User: My target is a protein from Candidatus Amesbacteria containing an ATP synthase F1 delta/epsilon subunit N-terminal domain.

Target: MAKLALQVEVRSRQGLMFEGELFALSSFNKTGPFDVLPTHTNFITMIKDKLTLRRQDGRTEEINVADGVMMVEGNKVKVFLGITKT

Starting nanobody: QVQLQESGGGLVQPGGSLRLSCAASGFTFALYLMGWFRQAPGKEREFVAASREGFTTKNYADSVKGRFTISTDNAKNTVYLQMNSLNSGDTAVYYCAAKRGYRLDGLTESDAQYWGQGTQVTVSS

Here is the predicted structure of the unmutated complex.
């Protein structure tokens, strides 16, 4: 049985930073830290501080986040970083 | 046109330090996986280190871990290799390399898209 996965795209003003399958994402919003797992929940949130990309093999990658938006639709996640020009 | 220009090589005593620089142009620096390879006389070119602007994870060959540090400066489109505690096994031509990185795969010699001309590092007593 195939494992569920997130289909993730991370972009900045400079272009596509990441595209691929992940087990999970973690970040921070105004209410604190949160995780995104493959689910059928839809939501949009502002994010800050850090975005953690959790691979199917258990390894992680981290991106520093000044500001961004995360849009979750089913198993698809789109992240846009650097929404505030500074 | 893409250019990678290494600098900072030279002659150093064992235990010494050097910092290599690689100035990049012709592509969006923040979107590329940048790295260093080296080739000692009579040996195949080997991976040394890789990093990407914005990501905190850095990759090192086991032979240099703890002694070498890779870093980037996006404002200067430059990747650095700080080399400490050098020994004779570090003598080589060091090459800067780059590939467009939007997947979490590493940098390999076969998938690097751009290469610099190399800078000689010689460790001798």
């Amino acid at each position: 049985m195939a494992k569920l996965a997130l289909q993730v795209e991370v972009r900045s003003r400079q272009g596509l930073m990441f595209e691929g399958e992940l087990f999970a994402l973690s970040s921070f919003n105004k209410t604190g830290p949160f995780d995104v797992l493959p689910t059928h929940t839809n939501f949009i949130t502002m994010i800050k501080d850090k975005l953690t990309l959790r691979r199917q093999d258990g390894r992680t990658e981290e991106i520093n986040v000044a500001d961004g938006v995360m849009m979750v639709e089913g198993n698809k996640v789109k992240v846009f970083l650097g929404i505030t020009k500074t | 046109q893409v250019q990678l220009q290494e600098s900072g090589g030279g002659l150093v005593q064992p235990g010494g330090s050097l910092r290599l620089s690689c100035a990049a142009s012709g592509f969006t620096f923040a979107l590329y996986l940048m790295g260093w390879f080296r080739q000692a006389p009579g040996k195949e070119r080997e991976f040394v280190a890789a990093s990407r602007e914005g990501f905190t994870t850095k990759n090192y060959a086991d032979s240099v871990k703890g002694r070498f540090t890779i870093s980037t400066d996006n404002a200067k489109n430059t990747v650095y290799l700080q080399m400490n505690s050098l020994n004779s096994g570090d003598t080589a031509v060091y090459y800067c390399a780059a590939k467009r990185g939007y997947r979490l795969d590493g940098l390999t010699e076969s998938d690097a898209q751009y290469w610099g001309q190399g800078t000689q590092v010689t460790v001798s007593s």

Where do they meet?

Reply: Mostly along target strands, around L16 to E19 and E61 to N64, with Q14 on a neighbouring loop. All structures and binding outcomes here are computed predictions, not measurements. Numbering runs sequentially along each chain, without an antibody scheme. Each mutant is built on and compared with the incumbent, the best design so far.

User: Does the nanobody's L31Y mutant lose affinity?

Reply: Yes, predicted affinity falls sharply. In CDR1, L31 rests against target Q14 and G15. Tyrosine may be too bulky there, but the mutant has no reliable pose to confirm that.

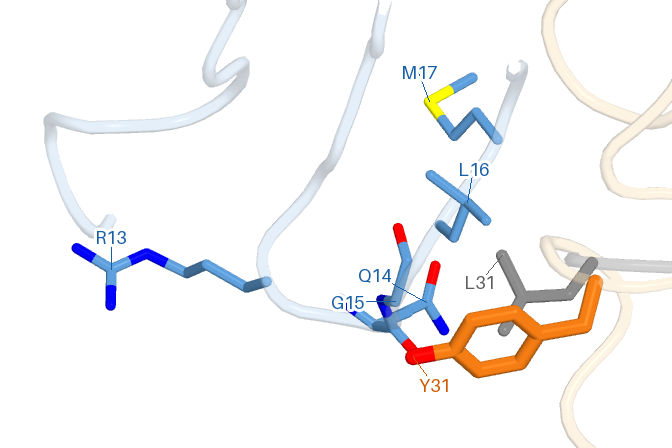
L31Y overlaid on the incumbent's pose near target Q14 and G15, with the old side chain gray, the new orange and target residues blue. Only one of the repeated predictions is pictured each time, with dashes for its possible hydrogen bonds; some don't hold up in repeat predictions, and the text doesn't count them.

User: Is binding better after L31W with T56I?

Reply: No, it's predicted to be much worse, with no dependable placement. Besides enlarging residue 31, this removes the CDR2 hydroxyl available to hydrogen-bond with target E62. Either mutation could be responsible.

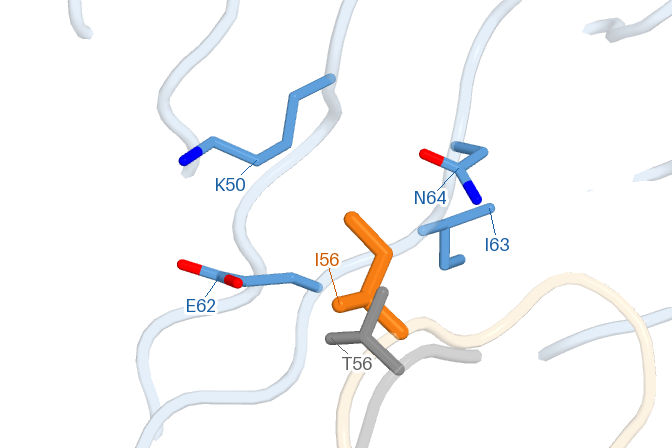
T56I beside target E62, I63 and N64.

User: Against the incumbent, does D111S improve binding?

Reply: No, modelled binding declines. Neither residue at this CDR3 position steadily touches the target. Elsewhere, the binder gains some contacts, but its L104 loses those with target F18 and R55. The effect seems indirect, perhaps through loop shape.

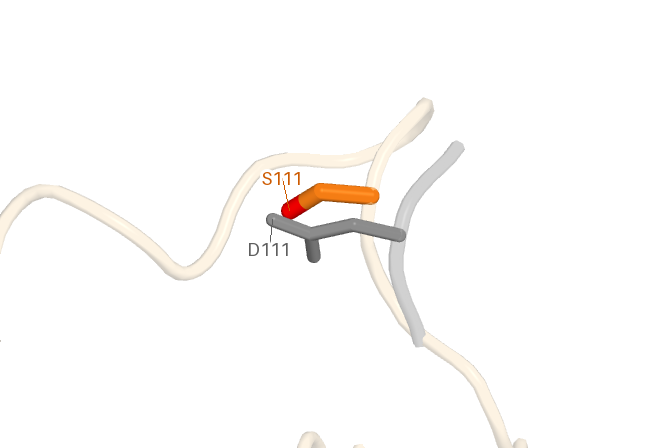
D111S, with no target residue close enough to draw.

User: Does F55L cost affinity?

Reply: Yes, a great deal in the prediction. CDR2's F55 lies against target M17, E61 and I63, bridging both stretches of the site. Leucine stays hydrophobic but may lack the ring's reach; no convincing complex emerges.

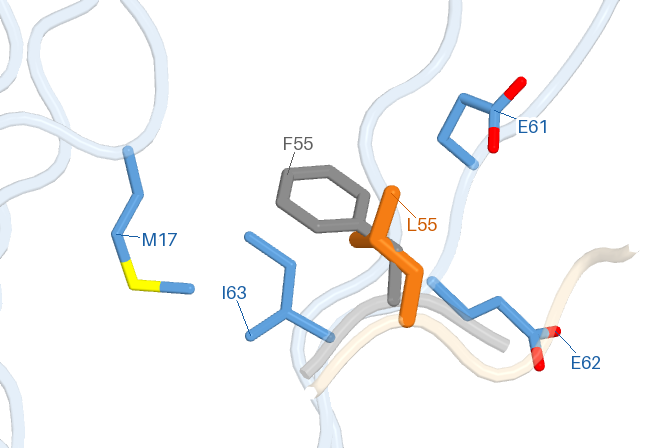
F55L among target M17, E61 and I63.

User: Is binding better with F55Y and G101V, or not?

Reply: It's computed to be far worse, and the pose is uncertain. Tyrosine brings a hydroxyl to a largely hydrophobic contact, while valine adds bulk to a CDR3 position that only grazes target M17. Their effects can't be separated.

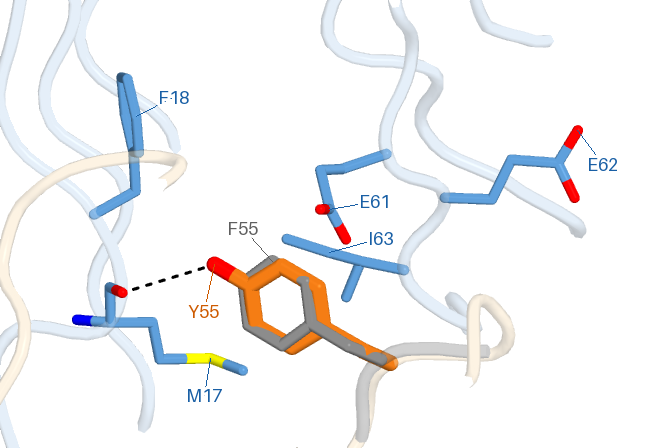
F55Y near target M17, E61 and I63.

User: Does F55I with Y102F improve on the incumbent?

Reply: No, predicted binding drops steeply, leaving no trustworthy pose. CDR3's Y102 touches target L16, F18 and E19 and pairs its backbone with E19. Phenylalanine could preserve that, so losing the ring at 55 seems the likelier cause.

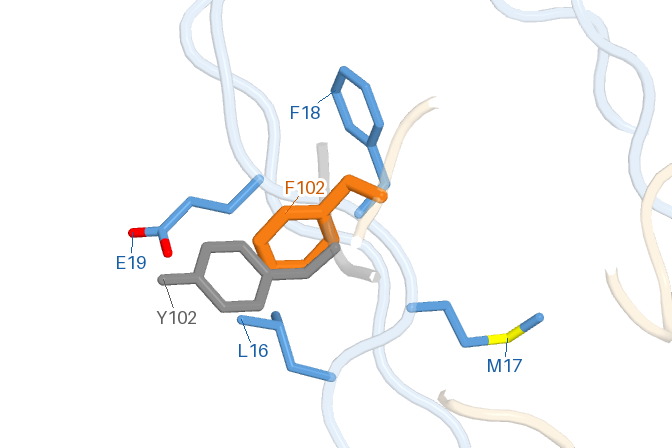
Y102F alongside target L16 to E19.

User: Does the G54I mutant lose affinity?

Reply: Yes, expected affinity is lower. Isoleucine reaches target M17 and I63, but glycine's backbone hydrogen bond with target N64 disappears, and binder F55 loses contact with M17. The added hydrophobic surface apparently doesn't repay disturbing CDR2.

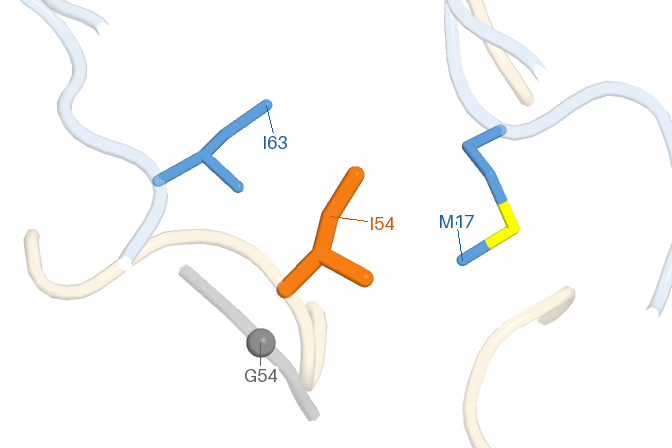
G54I next to target M17 and I63.

User: Is binding better after L31A and Y102N?

Reply: No, the prediction is much worse, without a settled pose. Alanine offers less surface to target Q14 and G15, and asparagine puts a polar amide by target L16 and F18. Either might undermine packing.

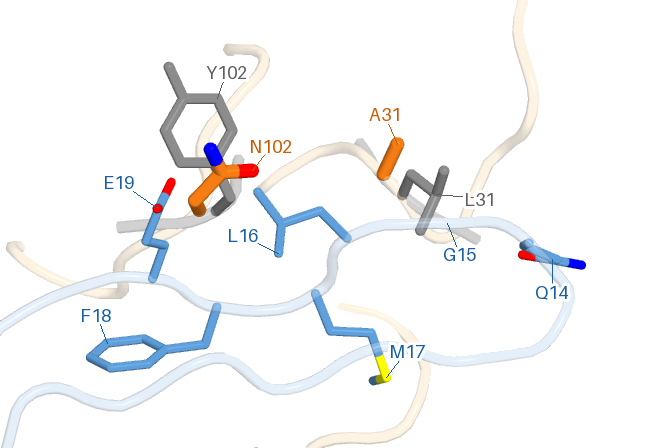
Y102N and L31A along target Q14 to E19.

User: Compared with the incumbent, does G54S with R100K bind better?

Reply: No, computed binding weakens. Serine only brushes the target, losing the backbone bond to N64, and lysine fails to keep arginine's hydrogen bond to the target's L16 backbone. Binder F55 also leaves target M17. Any of these losses could matter.

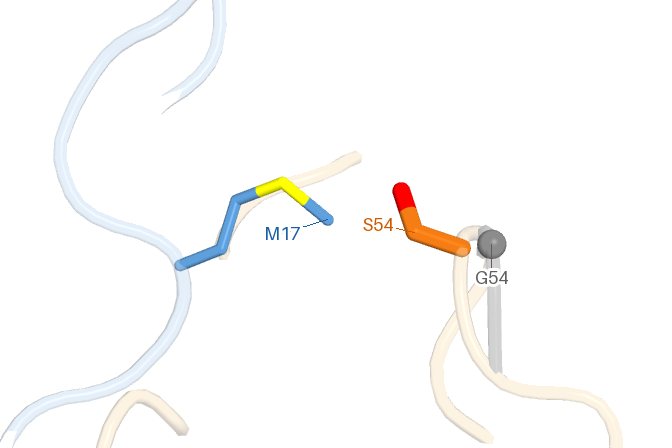
G54S beside target M17.

User: Is affinity lost with T57L?

Reply: Yes, predicted affinity decreases. Leucine still touches target E61 but cannot replace threonine's hydrogen bond, suggesting that this CDR2 hydroxyl matters. Target M17 also loses binder F55 while gaining L31.

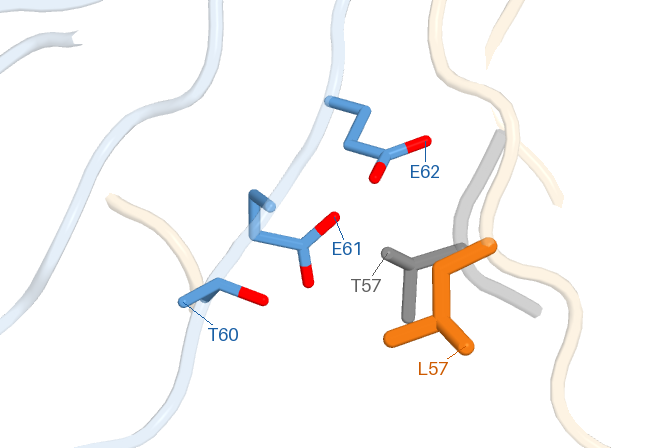
T57L facing target T60, E61 and E62.

User: Is binding better after L31W with R100M, or not?

Reply: It's modelled as far worse, with no reliable docking. Tryptophan may crowd target Q14 and G15, and methionine's side chain cannot donate a hydrogen bond to target L16. Neither mutation is isolated here.

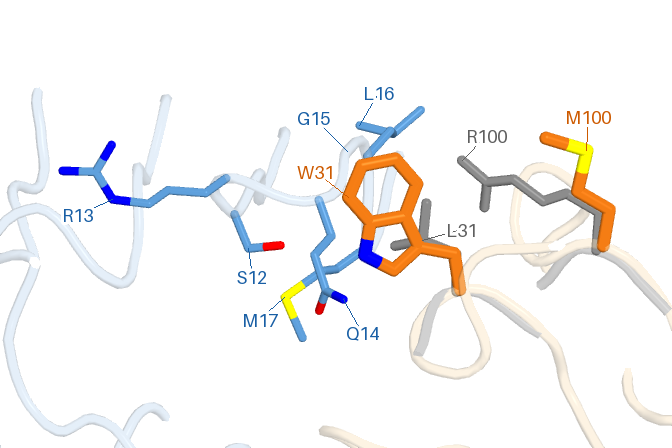
L31W and R100M overlaid on the incumbent's pose near target Q14, G15 and L16.

User: Does G101P with L104M beat the incumbent?

Reply: No, expected binding declines greatly, and the arrangement is unresolved. Binder L104 normally nestles against target F18, R55 and E61. Flexible methionine might fit less snugly, or proline might distort CDR3's backbone.

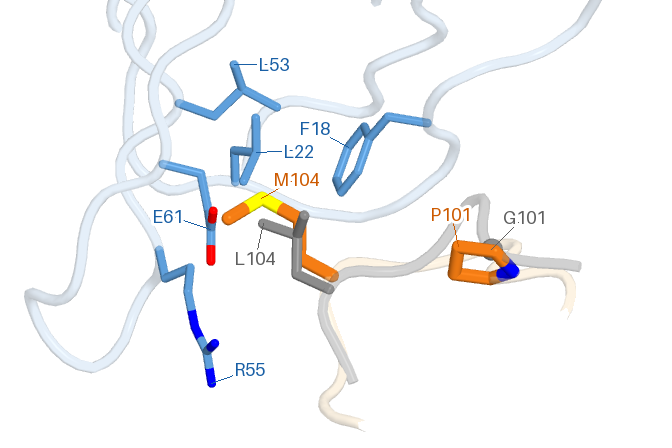
L104M and G101P with target F18, L53, R55 and E61.

User: Does the Y102I mutant lose affinity?

Reply: No, it gains predicted affinity and becomes the incumbent. Isoleucine keeps the contact with target L16 and the backbone pairing with E19, while giving up packing against F18 and E19. Beta-branched residues favor extended backbones, which may suit pairing with a strand.

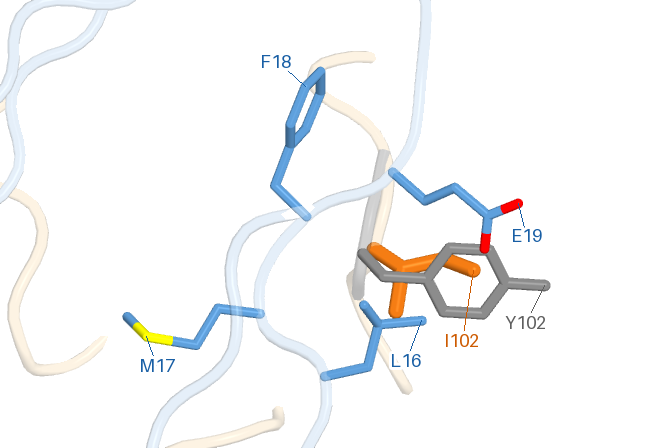
Y102I alongside target L16 to E19.

User: Is binding better after adding R52K?

Reply: No, it's predicted to be much worse. Both arginine and lysine at this CDR2 position hydrogen-bond to the backbone of target M17, so the contacts don't explain the drop.

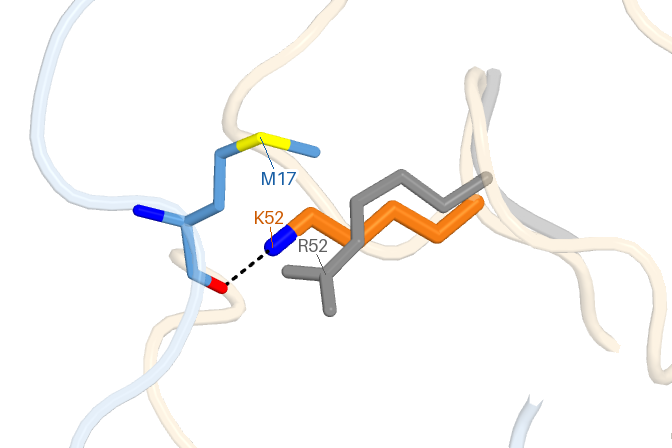
R52K near target M17.

User: Against the incumbent, does L33I with T56K improve binding?

Reply: Yes, modelled binding improves, and both mutations carry forward. K56 loses threonine's side-chain hydrogen bond to target E62 but keeps the backbone pairing, and both K56 and T57 gain backbone bonds to target E61. Binder I102 slips off target L16. A positive charge plausibly suits this acidic strand. CDR1's residue 33 makes no lasting target contact either way, though it could contribute indirectly.

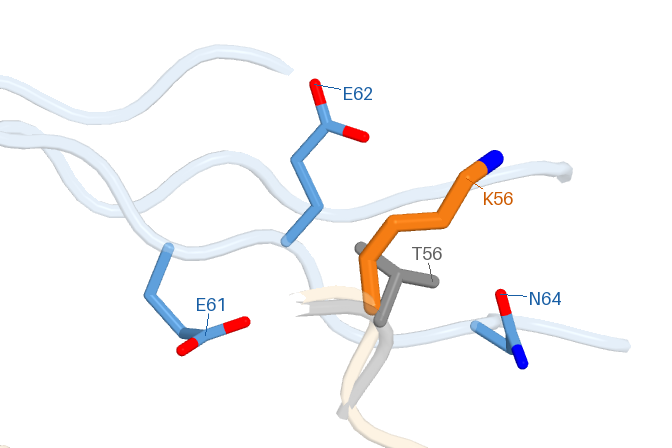
T56K beside target E61, E62 and N64.

User: Does I102T with R103K cost affinity?

Reply: No, computed affinity rises, and both are kept. T102, also beta-branched, retains the backbone pairing with target E19 and restores contact with L16. K103 preserves arginine's hydrogen bond to E19's backbone and now also lies against that residue. A closer fit may explain the gain, but neither mutation can take sole credit.

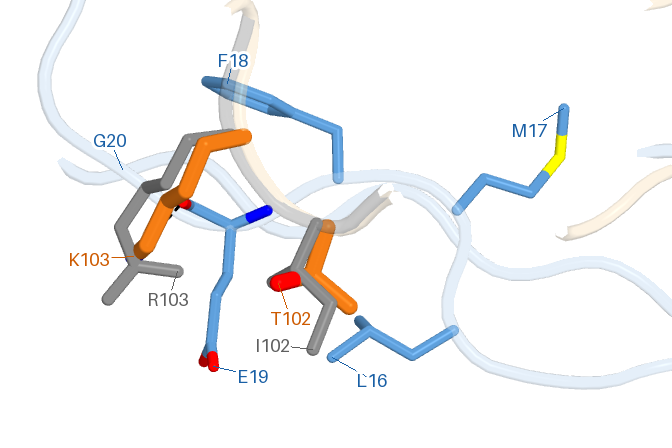
I102T and R103K along target L16 to G20.

User: Which design is best overall?

Reply: The one carrying L33I, T56K, Y102T and R103K: QVQLQESGGGLVQPGGSLRLSCAASGFTFALYIMGWFRQAPGKEREFVAASREGFKTKNYADSVKGRFTISTDNAKNTVYLQMNSLNSGDTAVYYCAAKRGTKLDGLTESDAQYWGQGTQVTVSS

Its predicted binding is far better than the starting nanobody's, and its interface is confidently modelled, including a salt bridge from K56 to target E62.

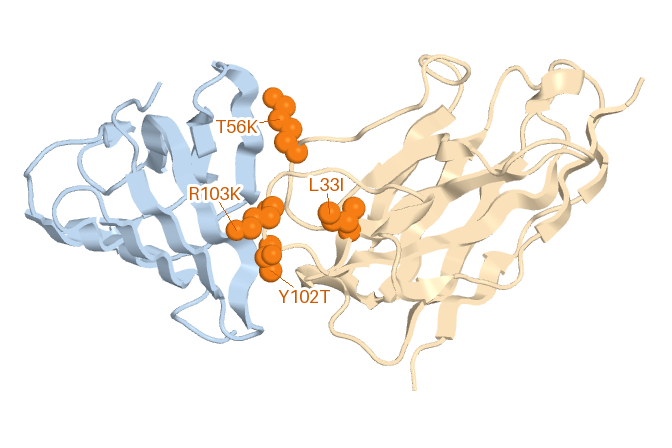
The final complex, with the target pale blue, the binder pale orange and side chains that differ from the start as orange spheres.

User: What does this target want from a binder?

Reply: The predictions favor backbone pairing with two target strands: CDR2 with E62 and N64, and CDR3 with E19.

In CDR2, they favor arginine at 52, glycine at 54, phenylalanine at 55 spanning target M17 and I63, and threonine's hydroxyl at 57 for target E61. Lysine at 56, introduced alongside I33, complements target E62.

In CDR3, they favor a compact, beta-branched residue at 102, with threonine accompanied by K103. R100 bonding to target L16 and L104 packing by target F18 appear worth keeping, though their replacements occur only in double mutants. In CDR1, T28 and L31 cover target Q14.

The predictions discourage large aromatics at 31, replacing F55, adding a side chain at 54, and assuming that a conservative swap such as R52K, or one outside the interface such as D111S, is harmless.